# Exploring a minibinder for a Thermococcus NTP transferase domain

The target is an NTP transferase domain-containing protein from Thermococcus sp.

Target sequence: MAMPKTAVILAAGLGTRMGGKPKGLLKVAGREILYRTMTLLQRNGVERFVIVTNERYAPLYREFLERHGFTAELVINPEPEKGNGHSLHLAKGTVSGKFVLVMSDHVYS

Starting binder sequence: MEDKILEVDIDIEENNVTVKEIIKIGKGPELTEEIDIPLDELGEYMDRMEKIAEKYGLPPIFIFDNDSLEKLKKSLN

In silico complex, binder last:
């Protein structure tokens, strides 16, 4: 089965004890977790990214995308405390058919 | 070298979820397994898959259909 062409990345959760920095932008061995995820997905056929984030983190994700030359649609969840289900609901209008779902705060090593 | 990918294709019908786990290593044959789980166990299943993928360095790629989003929303925290 071919990989869906669209991936939704849930990235609206607020960090704790790390100064509010998003976990997906933390580096493991010199590279952001999300960079590793996005490049893997691109190599395997994903063409379009939707990142659901919050107002505090949106500028950080924009800088990350620009620095690495990624293109992604940012969707702002104004109520991140409502959890990942709400974030996914906000992305509903941006996808059709099959899509990849990734939570940005999961670490792969 | 070649990418190792764990695809987890999730098909939600009523209160039953059919999960197709597909391991792809490069261009070789795919290893596939299929199970059924109750919808209310989907969240715990996804958490378990993330932990397994972390342990073995095999990141899970969950695949859903947009038609399932309302039921999936209820299964996430």
């Amino acid at each position: 089965m071919a990989m869906p062409k669209t991936a939704v990345i849930l990235a609206a959760g607020l960090g704790t004890r790390m100064g509010g920095k998003p976990k997906g932008l933390l580096k493991v061995a010199g590279r952001e977790i999300l960079y590793r995820t996005m490049t893997l997905l691109q190599r395997n056929g994903v063409e379009r990214f939707v990142i659901v984030t919050n107002e505090r983190y949106a500028p950080l994700y924009r800088e990350f995308l620009e620095r690495h030359g990624f293109t992604a649609e940012l969707v702002i969840n104004p109520e991140p405390e409502k959890g990942n289900g709400h974030s996914l609901h906000l992305a509903k209008g941006t996808v059709s058919g099959k899509f990849v779902l990734v939570m940005s705060d999961h670490v792969y090593s | 070298m070649e990418d190792k990918i764990l695809e987890v294709d999730i098909d939600i019908e009523e209160n039953n979820v059919t999960v197709k786990e597909i391991i792809k290593i490069g261009k070789g044959p795919e290893l596939t397994e299929e199970i059924d789980i109750p919808l209310d166990e989907l969240g715990e299943y996804m958490d378990r898959m993330e932990k397994i993928a972390e342990k073995y360095g095999l990141p899970p790629i969950f695949i859903f259909d947009n038609d399932s989003l309302e039921k999936l929303k209820k299964s996430l925290n």

All structures here come from models, and every effect on binding is predicted from them rather than measured.

## 1. What comes of mutating aspartate 9 to alanine, leucine 69 to glutamate and asparagine 77 to tyrosine?

The binder's Asp9 touches the target's Met1 and forms a salt bridge with Lys98. Leu69 rests against target Leu88, Lys92 and Phe99, and Asn77 shares a backbone hydrogen bond with Asn84.

The trio is predicted to diminish binding greatly and is dropped. No reliable complex emerges, though a charge in Leu69's largely hydrophobic site is a plausible cause.

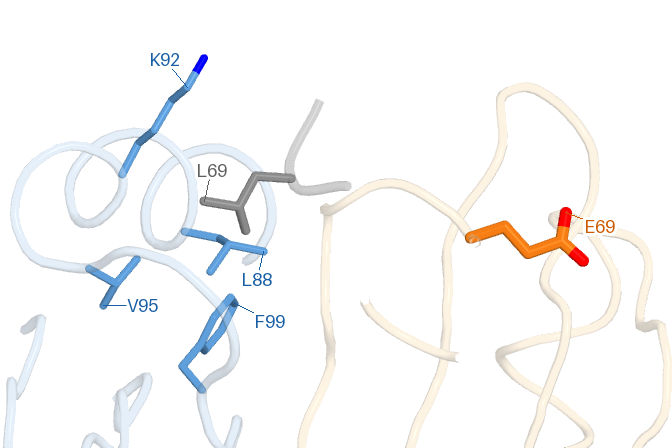
Leucine 69 to glutamate, laid onto the earlier pose near Leu88, Lys92 and Phe99, with the old side chain gray, the new one orange and target residues blue. Dashes in these pictures mark polar contacts in a single prediction; the discussion ignores those that don't recur across predictions.

## 2. How does asparagine 66 to serine fare?

In the binder's second helix, Asn66 touches target Val95 and Ser96 and hydrogen-bonds to the Val95 and Gly97 backbones.

Serine is predicted to boost binding, and this variant becomes the working design. It trades the Val95 hydrogen bond for a second one to Gly97, suggesting that a short side chain fits this loop well.

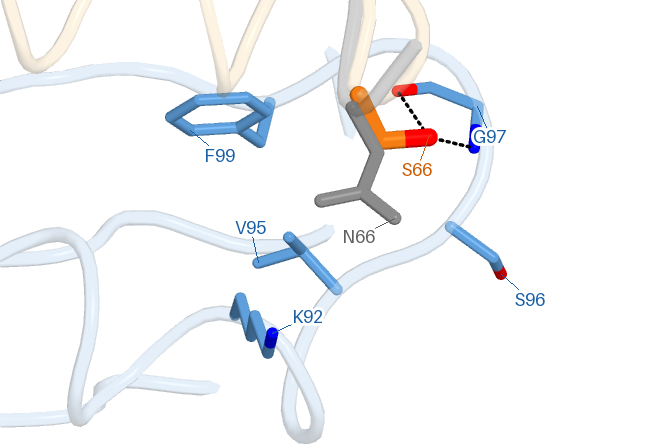
Asparagine 66 to serine, beside target Val95, Ser96 and Gly97.

## 3. Does lysine 24 to arginine matter?

Lys24, on the binder's second strand, only grazes target Met1.

Predicted binding holds level, so lysine stays. Arginine brushes Met1, Met3 and Asn44, probably too lightly to count.

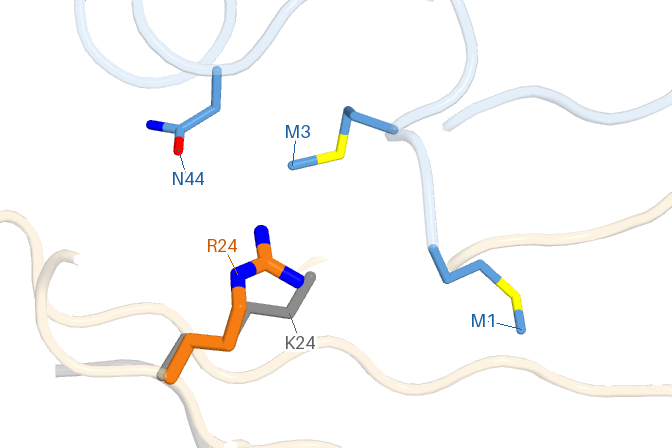
Lysine 24 to arginine, near target Met1, Met3 and Asn44.

## 4. What about lysine 24 to arginine, leucine 58 to isoleucine and lysine 73 to alanine?

Lys24 is peripheral and Leu58 has no lasting contact. Lys73 lies against target Gly85, Leu88 and His89, hydrogen-bonding to the histidine.

With little predicted change in binding, the set is left behind. Ala73 still touches Gly85 and Leu88, while binder Glu70 bonds to His89 and Lys92, perhaps compensating.

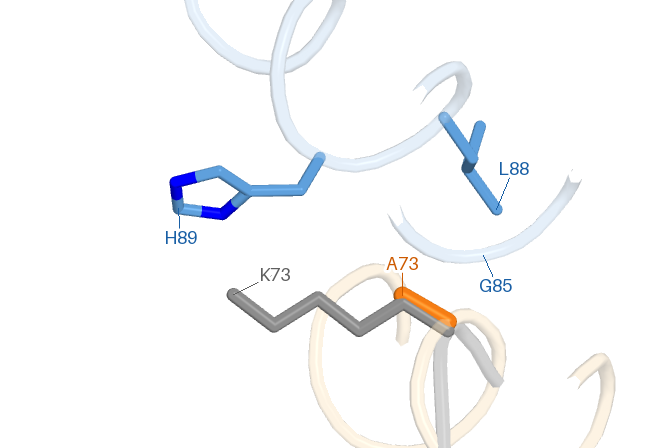
Lysine 73 to alanine, facing target Gly85, Leu88 and His89.

## 5. What follows from aspartate 65 to glycine, serine 66 to leucine and leucine 76 to methionine?

Asp65 touches target Lys98, Ser66 bonds to Gly97, and Leu76 covers Asn84, Gly85 and Leu88.

These mutations are predicted to diminish binding sharply and are discarded. The model finds no dependable pose. Glycine might loosen the end of the binder's interface strand, but no single cause can be identified.

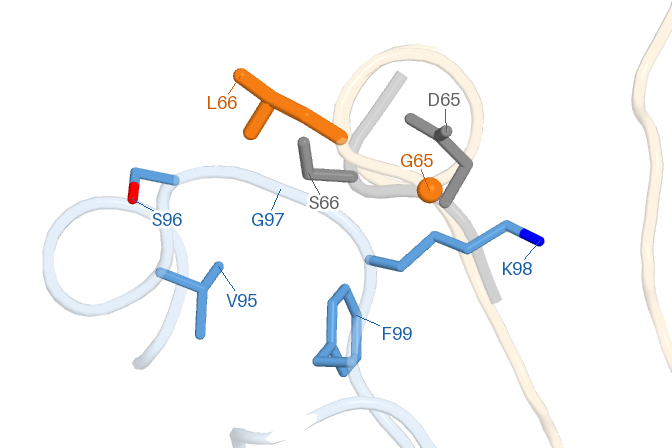
Serine 66 to leucine and aspartate 65 to glycine, along target Val95 to Phe99.

## 6. How do lysine 73 to serine, leucine 76 to threonine and asparagine 77 to glutamine play out?

Lys73 and Leu76 both lean on target Gly85 and Leu88, while Asn77 makes backbone hydrogen bonds with Asn84 and Gly85.

The combination is predicted to diminish binding and is not kept. Ser73 retains only Gly85, Thr76 makes faint contacts and Gln77 bonds only to Asn84. Thinner hydrophobic cover over Leu88 may be responsible.

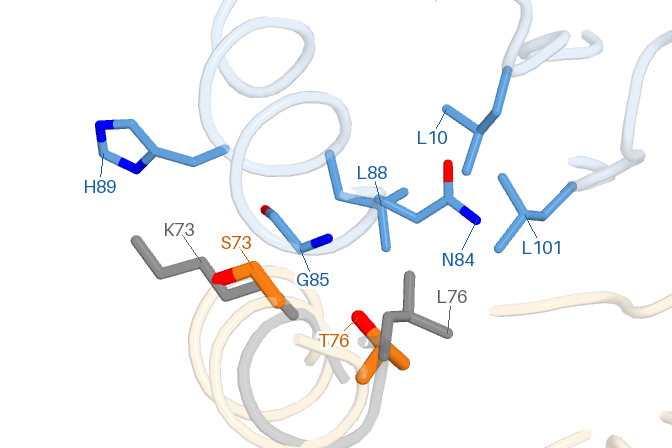
Leucine 76 to threonine and lysine 73 to serine, near target Asn84, Gly85, Leu88 and His89.

## 7. What happens with glutamate 7 to glutamine, glutamate 50 to aspartate and leucine 76 to phenylalanine?

Glu7 skims target Met1, Glu50 touches Met103 and hydrogen-bonds to His106, and Leu76 sits against Asn84, Gly85 and Leu88.

Binding is predicted to diminish, so the working design stands. Asp50 keeps the His106 bond and Phe76 also reaches Leu101, but binder Asn77 loses its bond to Asn84. The bulky ring may displace the binder's tail.

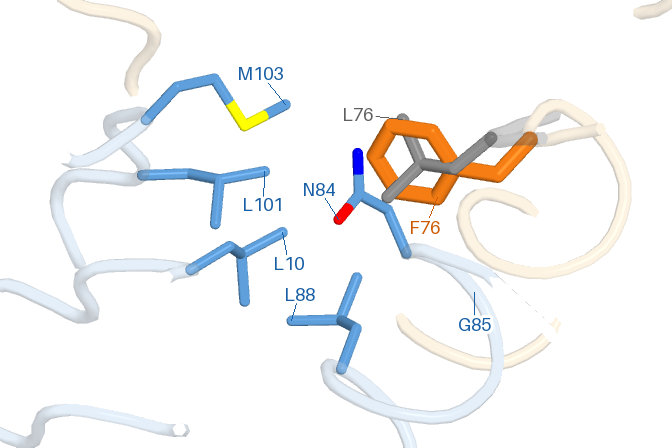
Leucine 76 to phenylalanine, among target Asn84, Gly85, Leu88 and Leu101.

## 8. Where do serine 66 to glutamate and glutamate 70 to tyrosine lead?

Ser66 touches target Val95 and Ser96 and bonds twice to Gly97. Glu70 just reaches Lys92.

The pair is predicted to diminish binding and is set aside. Glu66 loses Val95 and one Gly97 bond, and Tyr70 finds no stable partner. A carboxylate may be ill suited to the backbone carbonyls of this target loop.

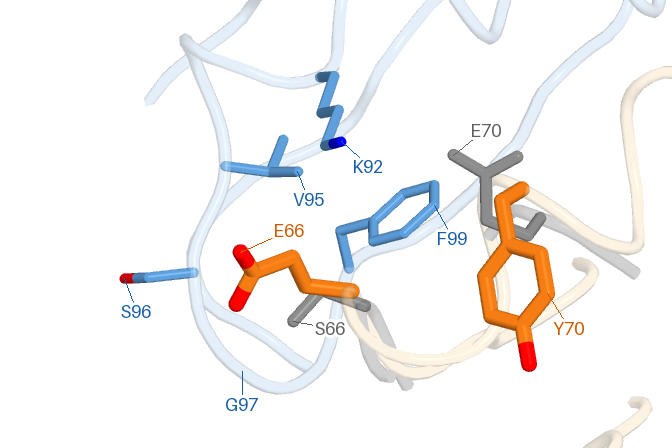
Serine 66 to glutamate and glutamate 70 to tyrosine, near target Lys92, Val95, Ser96 and Gly97.

## 9. What do lysine 4 to tyrosine, phenylalanine 64 to valine and lysine 73 to alanine do?

Lys4 has no regular target partner. Phe64 pairs its backbone with target Phe99 and touches Phe99 and Leu101, while Lys73 meets Gly85, Leu88 and His89.

Together they are predicted to boost binding, and all three enter the working design. Tyr4 grazes Leu40, Ala73 keeps Gly85 and Leu88, and Val64 keeps Phe99 as binder Phe62 picks up Leu101. Valine's preference for strands may help, though its share is not isolated.

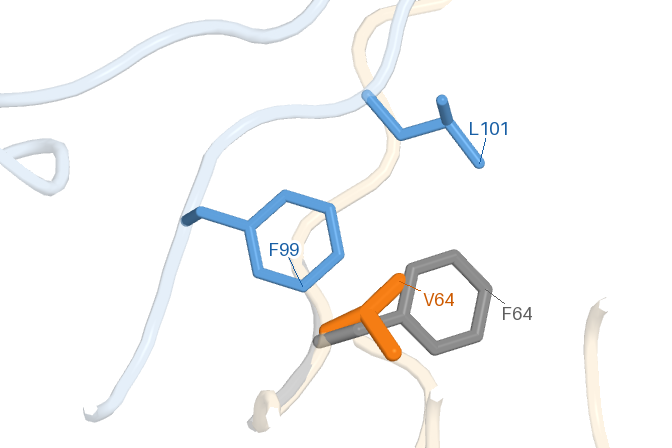
Phenylalanine 64 to valine, opposite target Phe99 and Leu101.

## 10. What results from isoleucine 5 to asparagine, glutamate 7 to aspartate and leucine 72 to tyrosine?

Ile5 contacts target Leu40, Glu7 brushes Met1 and Met3, and Leu72 rests on Leu88.

The set is predicted to diminish binding severely and is dropped. The binder shifts, Asn5 leaves Leu40, and Tyr72 hydrogen-bonds to the Gly85 backbone. Disturbing two hydrophobic contacts likely outweighs that new bond.

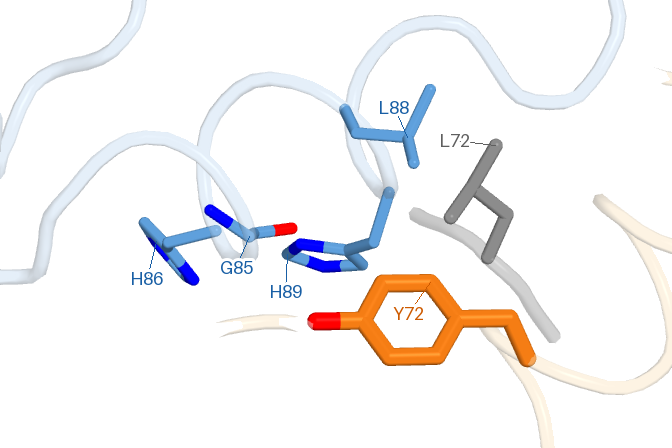
Leucine 72 to tyrosine, with the old binder laid onto the new pose, near target Gly85, Leu88 and His89.

## 11. Does leucine 58 to arginine make a difference?

Leu58, in a binder loop, now touches target Arg36.

Binding is predicted to stay much the same, and leucine remains. Arginine leaves Arg36 and only skims Leu40, suggesting that the original contact contributes little.

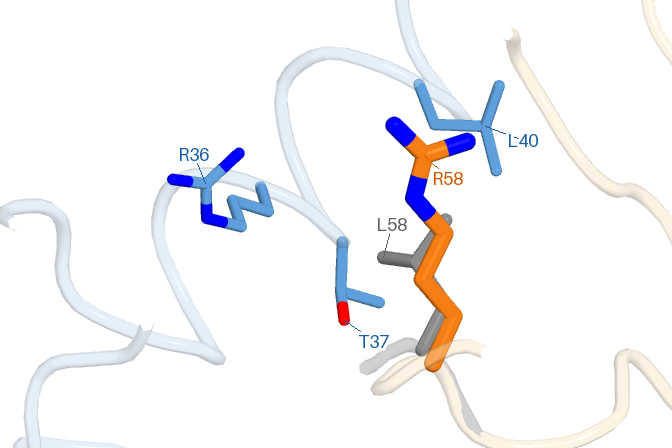
Leucine 58 to arginine, near target Arg36, Thr37 and Leu40.

## 12. How do methionine 1 to serine and proline 59 to methionine fare?

The binder's Met1 makes no lasting contact. Pro59, at the start of the interface strand, touches target Val102.

This pair is predicted to boost binding and is carried forward. Ser1 stays out of contact, whereas Met59 reaches Thr37, Leu40, Leu41, Val102 and Tyr108. Its flexible side chain probably supplies the gain by filling a hydrophobic pocket.

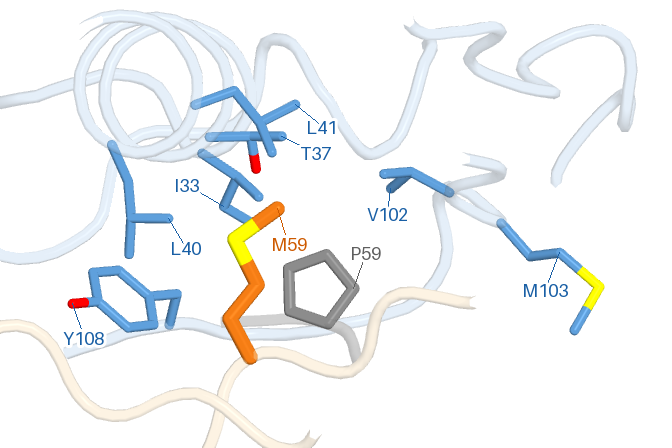
Proline 59 to methionine, among target Thr37, Leu40, Leu41, Val102 and Tyr108.

## 13. What about isoleucine 5 to leucine and glutamate 50 to glutamine?

Ile5 lies against target Leu40, and Glu50 against Met103.

Predicted binding scarcely moves, so neither is adopted. Leu5 preserves the hydrophobic contact, and Gln50 adds hydrogen bonds to His106 and the Met103 backbone. These may merely replace bonds to water.

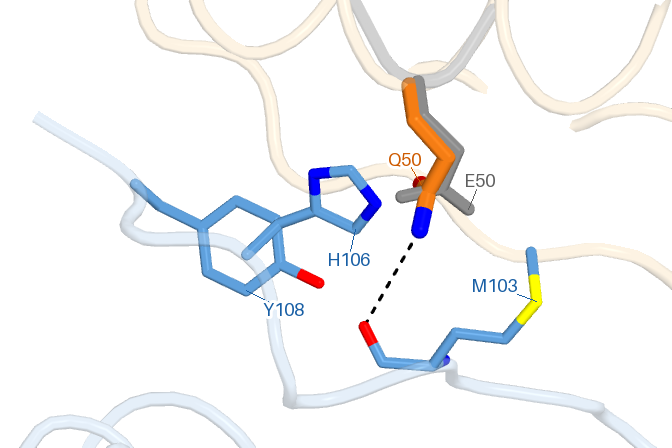
Glutamate 50 to glutamine, beside target Met103 and His106.

## 14. What comes of serine 66 to leucine, leucine 69 to isoleucine and glutamate 70 to tryptophan?

Ser66 grips the target loop at Gly97, Leu69 touches Leu88, Lys92 and Phe99, and Glu70 bonds to His89 and Lys92.

No real change in binding is predicted, and the working design stays. Ile69 keeps the same partners, Trp70 rests on His89, and Leu66 holds Val95 and adds Lys92. Nonpolar contact may offset the lost polar bonds, which hints that Leu66 alone does not explain round 5.

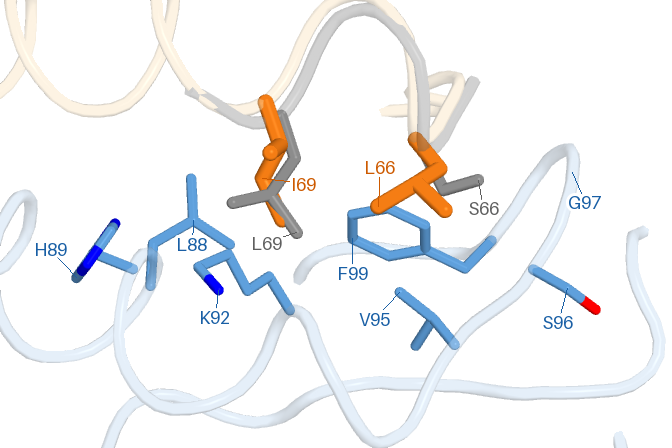
Serine 66 to leucine and leucine 69 to isoleucine, near target Leu88, Lys92, Val95 and Phe99.

## 15. Do tyrosine 4 to glycine and glycine 43 to lysine change anything?

Neither binder residue consistently touches the target.

The prediction leaves binding about level, and both mutations are passed over. Gly4 grazes target Leu40 and Lys43 finds no partner. Tyr4 therefore seems an unlikely source of the gain in round 9.

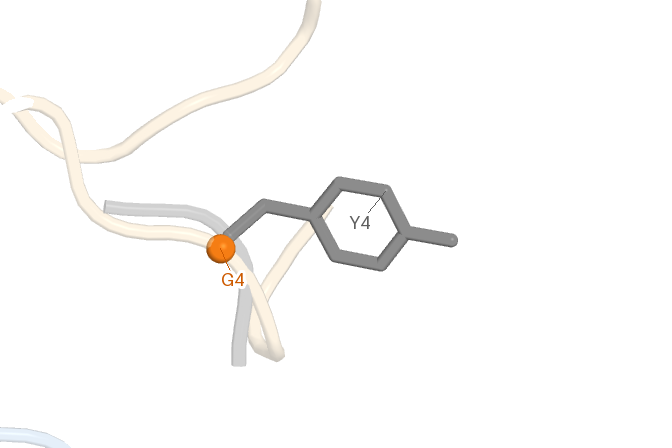
Tyrosine 4 to glycine, with no target residue close enough to be drawn.

## 16. What follows from isoleucine 5 to asparagine and proline 60 to glycine?

Ile5 touches target Leu40, while Pro60 has no persistent contact.

The two are predicted to diminish binding and are not retained. Asn5 again loses Leu40, and binder Met59 loses Val102. Both the missing hydrophobic side chain and a more flexible backbone could contribute.

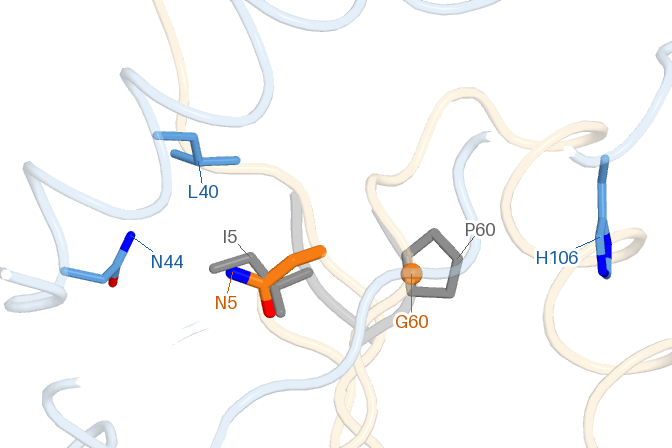
Proline 60 to glycine and isoleucine 5 to asparagine, near target Leu40, Asn44 and His106.

## 17. How does glutamate 50 to aspartate do alone?

Glu50, in the binder's first helix, touches target Met103.

Binding is predicted to be essentially unchanged, so glutamate stays. Aspartate only brushes Met103 and Ser104. This apparent tolerance points toward Phe76 as the likelier problem in round 7.

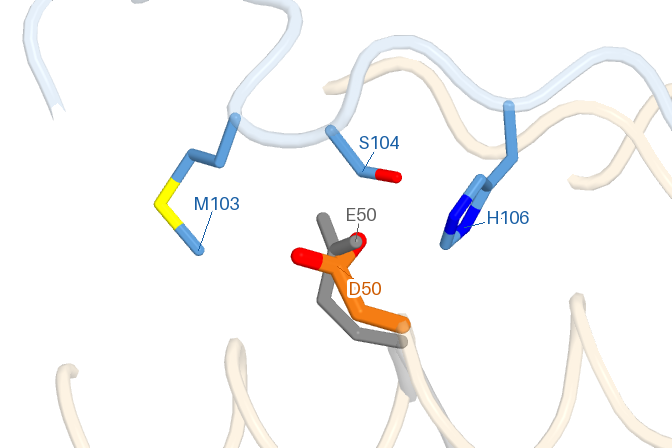
Glutamate 50 to aspartate, near target Met103, Ser104 and His106.

## 18. What happens with glutamate 70 to isoleucine and leucine 72 to histidine?

Glu70 hydrogen-bonds to target His89 and forms a salt bridge with Lys92. Leu72 covers Leu88.

The pair is predicted to diminish binding heavily and is discarded. The pose moves, Ile70 loses contact, His72 only grazes His89, and binder Asp3 loses its partners. Since position 70 accepted tryptophan in round 14, the polar ring at 72 is the stronger suspect.

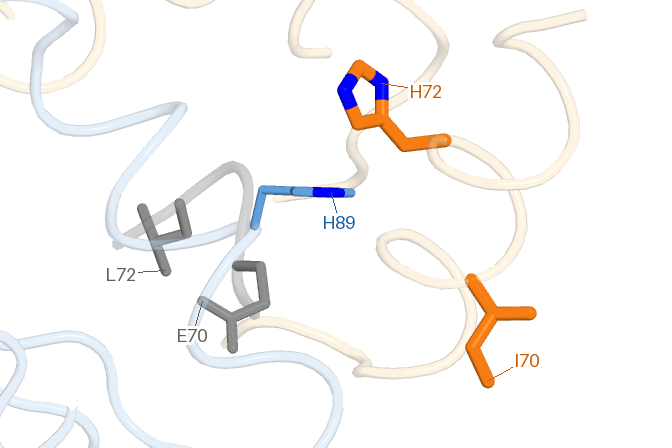
Glutamate 70 to isoleucine and leucine 72 to histidine, with the old binder laid onto the new pose, near target His89.

## What does this target want from a binder?

The best design is the one from round 12, carrying Ser1, Tyr4, Met59, Val64, Ser66 and Ala73. Its interface is modelled with confidence, and it is predicted to bind far better than the start.

Final sequence: SEDYILEVDIDIEENNVTVKEIIKIGKGPELTEEIDIPLDELGEYMDRMEKIAEKYGLMPIFIVDSDSLEKLAKSLN

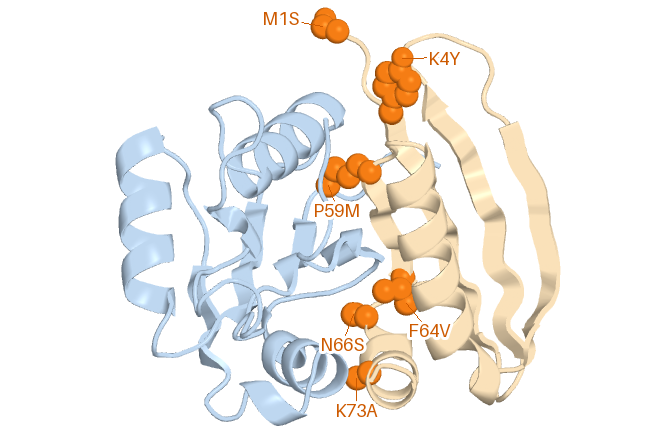
The final complex, with the target pale blue, the binder pale orange and side chains that differ from the start as orange spheres.

The predictions favor a binder strand that pairs through Phe62 and Val64 with the backbone of target Leu101 and Phe99, flanked by hydrophobic Ile61 and Ile63. They favor methionine at binder position 59, reaching between target Leu40, Leu41 and Tyr108, and serine at 66, bonding to the Gly97 backbone.

Around target Leu88, they favor aliphatic side chains: leucine or isoleucine at binder position 69, leucine at 72 and 76, and room for alanine at 73. Binder position 5 likewise suits isoleucine or leucine against target Leu40. The polar contacts come from binder Asp3 to target Arg43 and Asn44, and from Glu70 to His89 and Lys92, though the latter seem replaceable. Binder positions 4, 24, 50 and 58 appear tolerant.

The predictions argue against polar or charged residues at binder positions 5, 69, 72 and 76, rings at 72 and 76, glutamate at 66, and glycine at 60 or 65. Each of these was tried only alongside other mutations, so the cautions remain inferences.